The target is a Crinkler effector protein N-terminal domain-containing protein from Glomeromycetes.

Target sequence: MSTDGTPITLWCLEYGSNSFSVTIGNNNSIFDLKKAIFEEISVPDNVKAKNLRLWNVNVEESQLESNTPDDLMTVENEIKIASQKVGNTFYGVQDNNIRVVVKVPVATGESIIFSQRDIA

Starting nanobody, numbered sequentially along its chain: QVQLQESGGGLVQAGGSLRLSCAASGSISSIYRAGWYRQAPGKEREQVAGIDSDGNTAYADSVKGRFTISRDNDTVYLQMNSLKPEDTAVYYCAAEVVLLDRGGRLKDYWGQGTQVTVSS

The two are predicted to dock like this:
Amino acid sequence: MSTDGTPITLWCLEYGSNSFSVTIGNNNSIFDLKKAIFEEISVPDNVKAKNLRLWNVNVEESQLESNTPDDLMTVENEIKIASQKVGNTFYGVQDNNIRVVVKVPVATGESIIFSQRDIA
Amino acid sequence: QVQLQESGGGLVQAGGSLRLSCAASGSISSIYRAGWYRQAPGKEREQVAGIDSDGNTAYADSVKGRFTISRDNDTVYLQMNSLKPEDTAVYYCAAEVVLLDRGGRLKDYWGQGTQVTVSS
Repeated sequence: MSTDGTPITLWCLEYGSNSFSVTIGNNNSIFDLKKAIFEEISVPDNVKAKNLRLWNVNVEESQLESNTPDDLMTVENEIKIASQKVGNTFYGVQDNNIRVVVKVPVATGESIIFSQRDIA
Repeated sequence: QVQLQESGGGLVQAGGSLRLSCAASGSISSIYRAGWYRQAPGKEREQVAGIDSDGNTAYADSVKGRFTISRDNDTVYLQMNSLKPEDTAVYYCAAEVVLLDRGGRLKDYWGQGTQVTVSS
């Protein structure tokens, strides 16, 4: 992945899993960010980078009560436009705060796949 | 507290039709995204249909052309036509729900399931 513009380090949390970081340029697109994230996580065989869902958050990892931060994920802070520039999405990235929550769909072929949960 | 409850399942002859409903109750503002899943004994749960916030739909190949997902503000539907014995399963709805008066917070919920049995 080529960095376009000024590099920034974004800390990400994979929903229900571990945090990690990616380095991305401020002129790169959100789609480029999804591709970078895709390389860091394990996904089902038929899931593509475009299927990842991202939420724009800003939280110290030490402040998280769990790796499933449902209370941080809203309609308003989901990043929906893949062509949007990273630099127009994330401002003031100079700390190690979690800036992205990533959800991986269970299956693909559809644009709207929910993450699996245990059924009691 | 939010709950999803499926209804409309039952026993039907092959070639018949059923309409499943999934009603959301509790402190909800709206259903944001929804899907229908099914699980037959000894098999993995699979998504058969989904509907996104803009009303776009997607279907598993095994049900495309026979099943139609739809929704209103608090209820999700699955119209099942031309039913086959291999459609026999417990059907679950799942939804991302916008919580009432919670700043647009999204939360995933699953229903309890409804049995569909298709006899030959």

Every complex here is a model, and every binding outcome is a prediction drawn from it, not a measurement.

The binder's A34, in CDR1, only grazes target I112. Would you estimate that A34Y strengthens, weakens or preserves binding? Weakens, by this estimate. The variant finds no reliable binding position, perhaps because there is too little room for a ring.

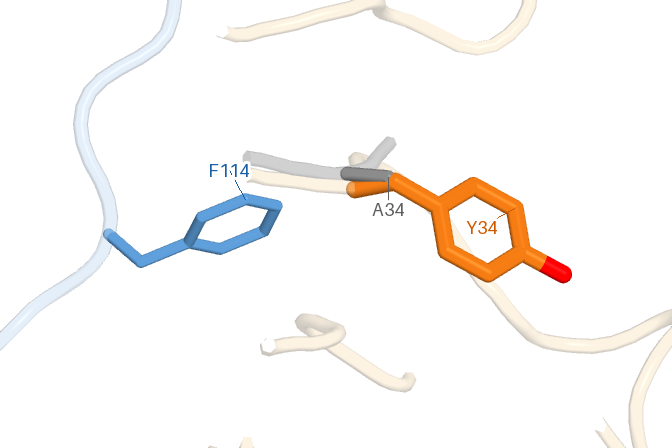
A34Y overlaid on the earlier pose near target F114, with the old side chain gray, the new one orange and target residues blue. Dashes in these pictures mark polar contacts in a single prediction; the discussion ignores those that don't recur across predictions.

Next door, binder G35 makes no lasting contact. How does G35W compare with the current lead in predicted affinity? It falls short. Its placement becomes uncertain, and putting the largest side chain where there was none may disturb the nanobody's own packing.

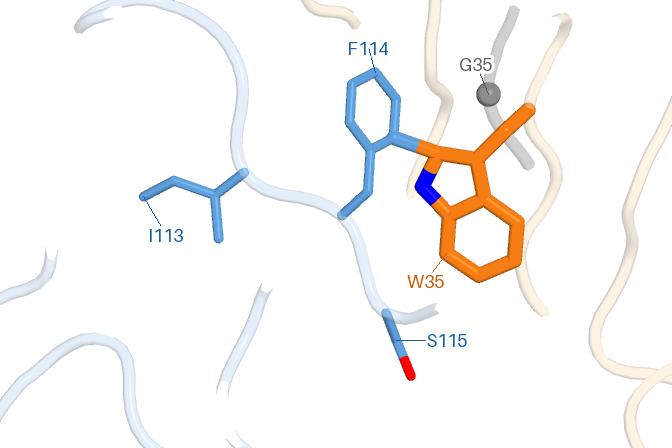
G35W with target I113, F114 and S115.

Binder Y32, also in CDR1, rests against target V75. How does Y32F look for binding? Poor; predicted binding deteriorates. No dependable arrangement emerges. Only a hydroxyl is removed, and the V75 contact does not explain why that matters.

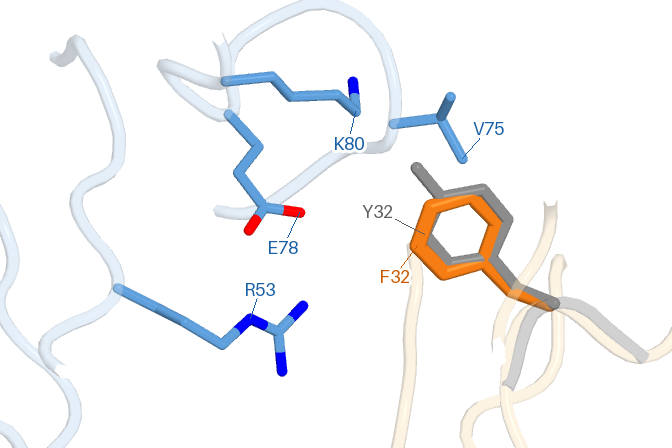
Y32F overlaid on the earlier pose, with target R53, V75, E78 and K80.

In CDR3, binder D108 forms salt bridges with target K103 and R117. What would you estimate D108Y does to binding? Weakens it, in the model. The complex is no longer well defined, plausibly because tyrosine offers those basic residues no negative charge.

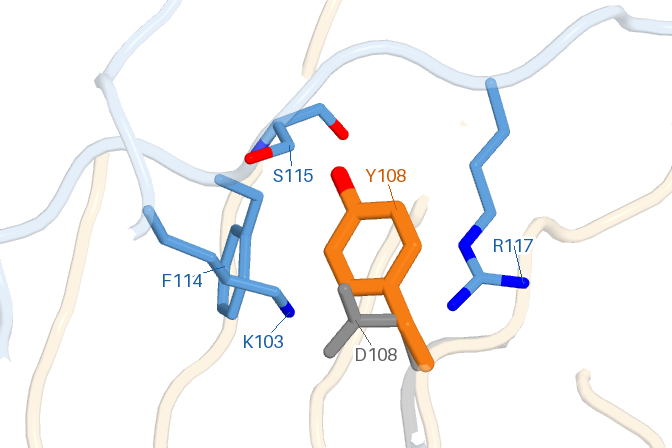
D108Y overlaid on the earlier pose, with target K103, F114, S115 and R117.

Binder R105, in the same loop, lies against target D71. Where does R105G stand beside the current lead? It matches it closely in predicted affinity. The binder shifts, and glycine just brushes target D70, M73 and T74. The arginine seems dispensable at this stage, but the replacement is not kept.

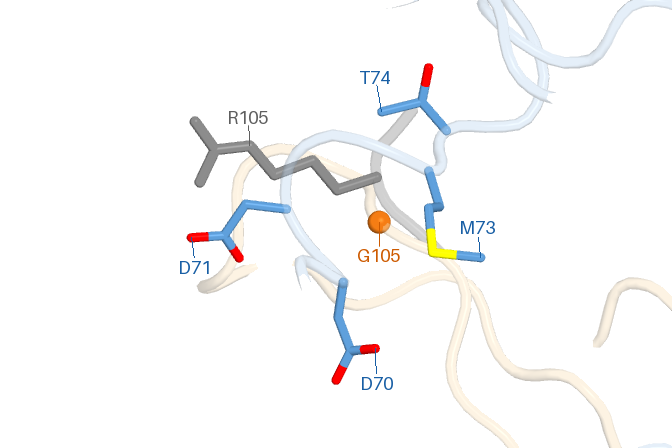
R105G with target D70, D71, M73 and T74.

Binder V98, in CDR3, has only glancing contact with target V75. How does V98A look? Unfavorable, with predicted binding declining. The model cannot settle on a placement. So light a contact hardly explains this, though valine may help support the loop.

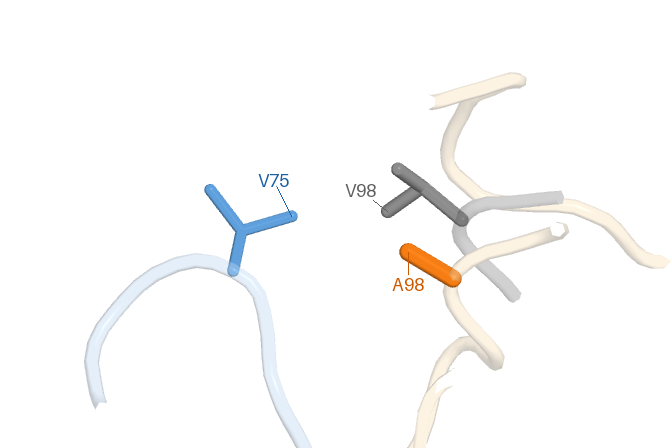
V98A overlaid on the earlier pose, with target V75.

In CDR2, binder I51 has no consistent partner on the target. Does I51L strengthen, weaken or preserve binding? Preserves it, by this estimate. The pose moves and leucine skims target F114. Exchanging similar hydrophobic side chains apparently adds little, and I51 stays.

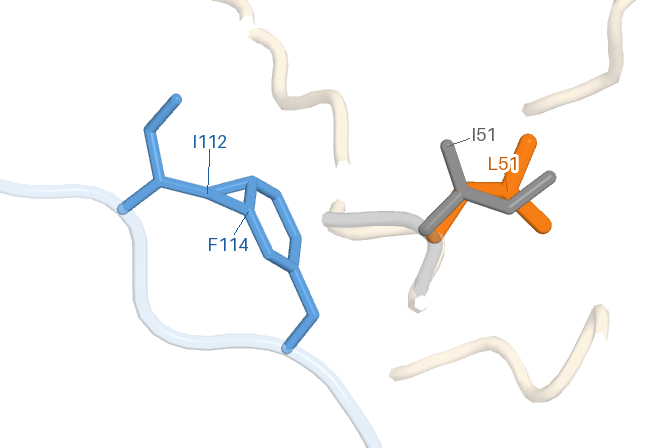
I51L with target I112 and F114.

Binder L106, in CDR3, nestles against target T74 and V75, while its backbone hydrogen-bonds to that of target M73. How does L106G compare with the current lead? Its predicted affinity is lower. No convincing complex results. Glycine could still make the backbone bond, so lost hydrophobic packing or a floppier loop is the likelier cause.

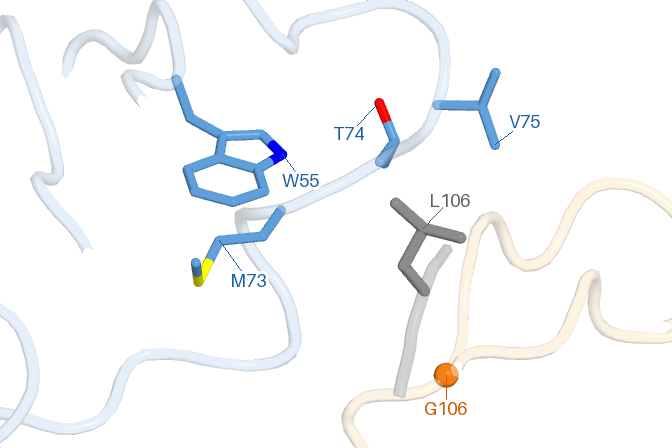
L106G overlaid on the earlier pose, with target W55, M73, T74 and V75.

Return to binder D108 and its salt bridges with target K103 and R117. How does D108H look for binding? Poor, according to the prediction. The binder has no clear resting place. Histidine is polar but normally neutral or positive, suggesting that polarity cannot stand in for the acid.

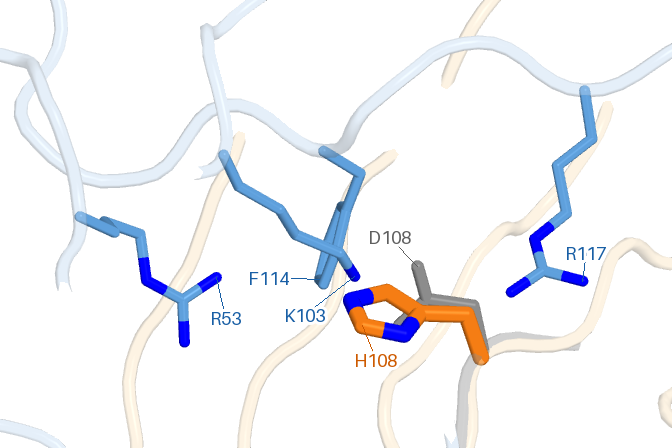
D108H overlaid on the earlier pose, with target R53, K103, F114 and R117.

At the base of CDR3, binder A95 lightly meets target F114. What is your estimate for A95Y? Binding is predicted to weaken. The docking becomes unreliable. Pairing aromatic rings can be favorable, but this site probably lacks the space.

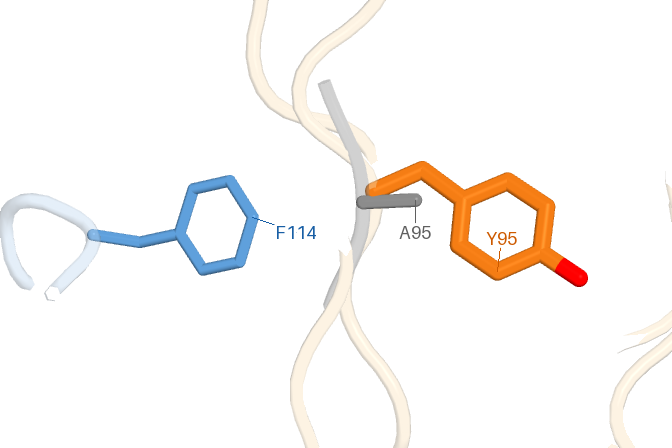
A95Y overlaid on the earlier pose, with target F114.

Binder R33, in CDR1, presses against target R53, bringing positive charges close together. How does R33F measure up to the current lead? The predicted affinities are about equal. In a shifted pose, phenylalanine contacts target R53 and I112. Removing the like charge brings no clear gain, so the repulsion may cost little, and R33 remains.

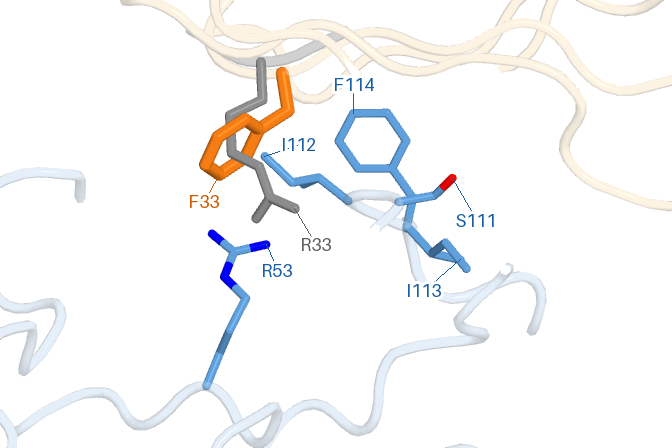
R33F with target R53, S111, I112, I113 and F114.

Consider binder D108 again, still paired with target K103 and R117. How does D108I look? Poor; modeled binding deteriorates. This variant also lacks a trustworthy pose. Aromatic, polar and aliphatic replacements have now fared alike, pointing to the negative charge they all remove.

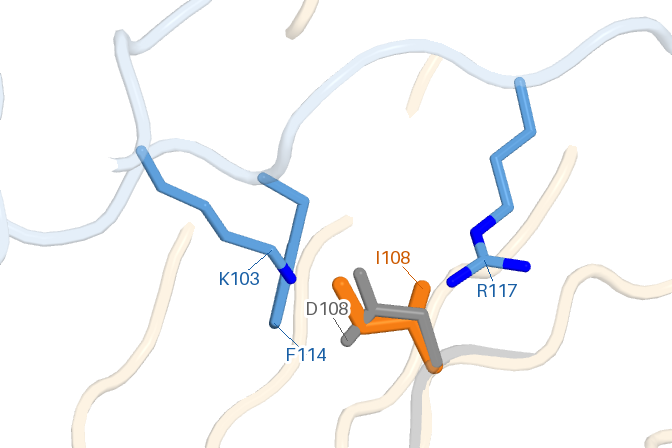
D108I overlaid on the earlier pose, with target K103, F114 and R117.

Binder L106 still lies on target T74 and V75 and bonds to the M73 backbone. Would L106F strengthen, weaken or preserve binding? Preserve it, by this estimate. Phenylalanine keeps those contacts and reaches target W55. As the pose adjusts, binder V98 settles against target V75, binder G103 makes a backbone hydrogen bond with V75, and binder W110 bonds to the backbone of target S115. Set beside the glycine result, this suggests that hydrophobic bulk matters but leucine supplies enough. The starting design remains the current lead.

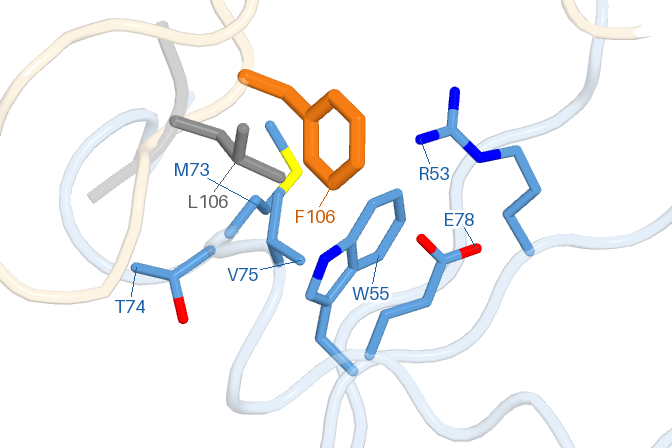
L106F with target R53, W55, M73, T74, V75 and E78.

Binder N56, in CDR2, makes no regular contact with the target. How does N56D compare with the current lead? It outperforms it in predicted affinity and takes its place. Aspartate makes no regular contact either, but the pose shifts and binder R105 gains a salt bridge with target D71. The benefit looks indirect, perhaps an effect of charge on the binder's orientation.

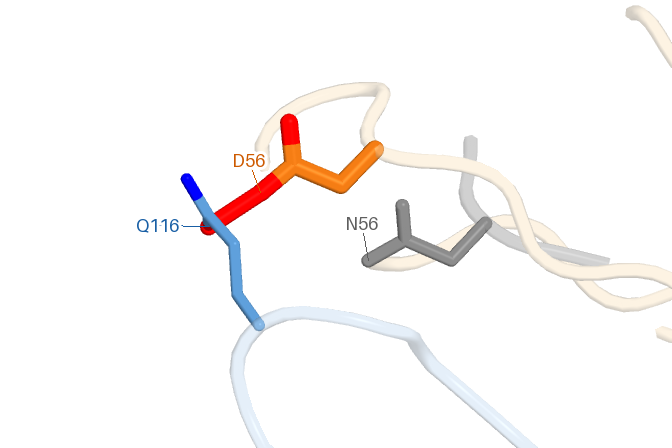
N56D with target Q116.

Nearby in CDR2, binder S53 also lacks a steady partner. How does adding S53E look? Promising: predicted binding improves, and the replacement is carried forward. The binder repositions, and glutamate forms a salt bridge with target K80. Its length and negative charge probably engage a lysine that serine could not.

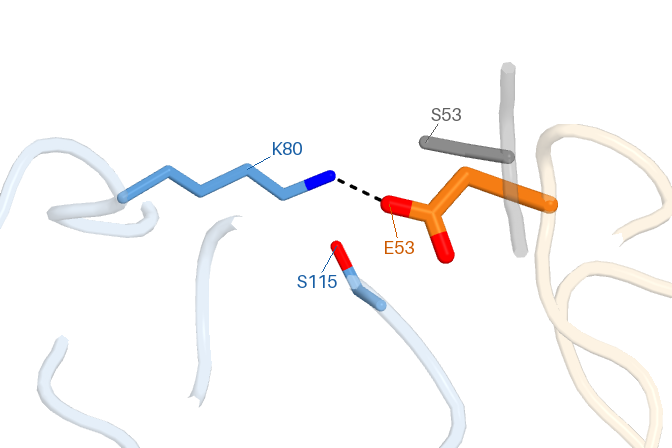
S53E with target K80 and S115.

In the current lead, binder Y32 both rests on target V75 and hydrogen-bonds to target K80. What would you estimate for Y32F in this setting? Weaker binding is predicted. The ring stays on V75 but cannot bond to K80. In the altered pose, binder R33 gains a salt bridge with target E78 and binder E96 meets target F114, while binder Q47 leaves target I112. The hydroxyl seems useful on both backgrounds, although the K80 bond could account only for this round.

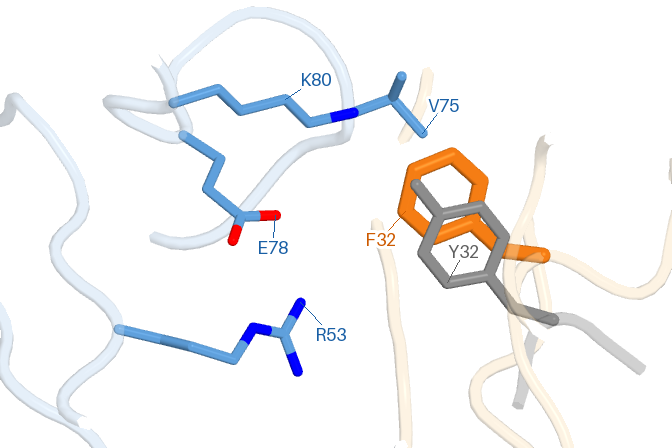
Y32F with target R53, V75, E78 and K80.

Binder E53 now holds the salt bridge to target K80. Where does E53L stand against the current lead? Far below it in predicted affinity. The model loses any definite placement. Leucine has similar bulk but no charge, which supports the idea that glutamate helps by pairing with the lysine.

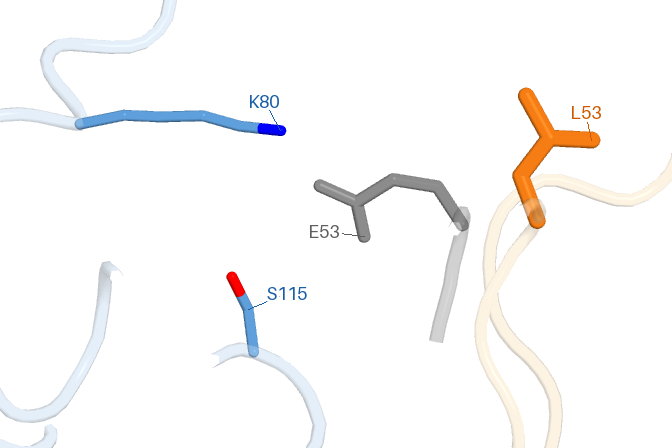
E53L overlaid on the earlier pose, with target K80 and S115.

Binder L100, in CDR3, has no persistent target contact. How does L100P look for binding? Promising, with predicted binding improving, so it joins the current lead. Proline also stays clear of the target. The pose shifts, however: binder R33 meets target I113, framework R45 of the binder meets target I119, and binder G103 gains a backbone hydrogen bond with target V75. Proline restricts the backbone and may hold CDR3 in a suitable shape.

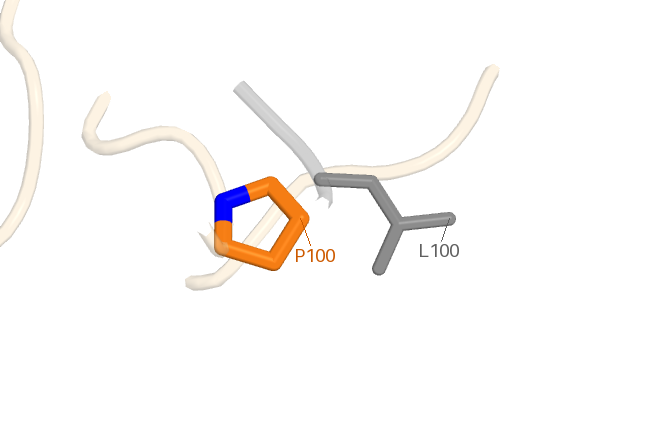
L100P, with no target residue close enough to be drawn.

The best design overall is S53E+N56D+L100P, predicted to bind far better than the start, with a confidently modeled interface.

Final sequence: QVQLQESGGGLVQAGGSLRLSCAASGSISSIYRAGWYRQAPGKEREQVAGIDEDGDTAYADSVKGRFTISRDNDTVYLQMNSLKPEDTAVYYCAAEVVLPDRGGRLKDYWGQGTQVTVSS

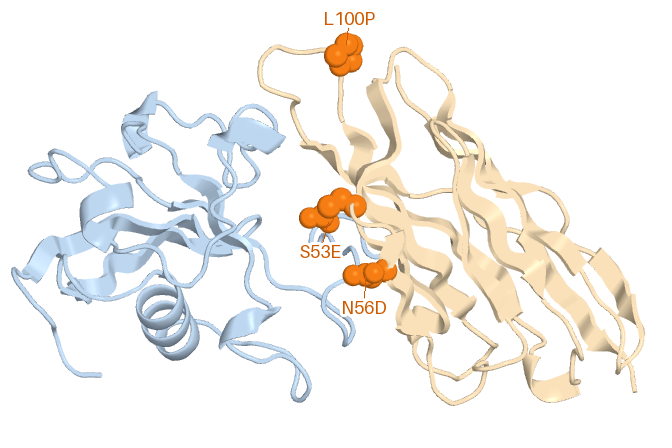
The whole final complex, with the target pale blue, the binder pale orange and the side chains that differ from the start as orange spheres.

So what does this target want from a binder? The predictions favor acids facing its basic residues. In the final model, binder E53 pairs with target K80, binder E96 with target R53 and K103, and binder D108 with target K103. Replacing E53 or D108 with an uncharged residue is unfavorable in every case tried, while E96 is untested.

They also favor close packing around target V75, supplied by binder Y32, V98 and L106, the last of which also covers target W55 and T74. Keep tyrosine at binder position 32, valine at 98, and leucine or phenylalanine at 106. The binder's backbone at G103, G104 and L106 hydrogen-bonds along the target's stretch from M73 to E76, and binder R33, R45 and Q47 add packing against target I113, I119 and I112, respectively. Away from direct contact, aspartate at binder position 56 and proline at 100 are favored, probably for their influence on orientation and loop shape.

The predictions argue against large aromatic rings at binder positions 34, 35 and 95, against trimming V98 or L106, and against removing the Y32 hydroxyl. They also caution against judging a replacement by new contacts alone, since phenylalanine at binder position 33 or 106 adds contacts without improving predicted binding.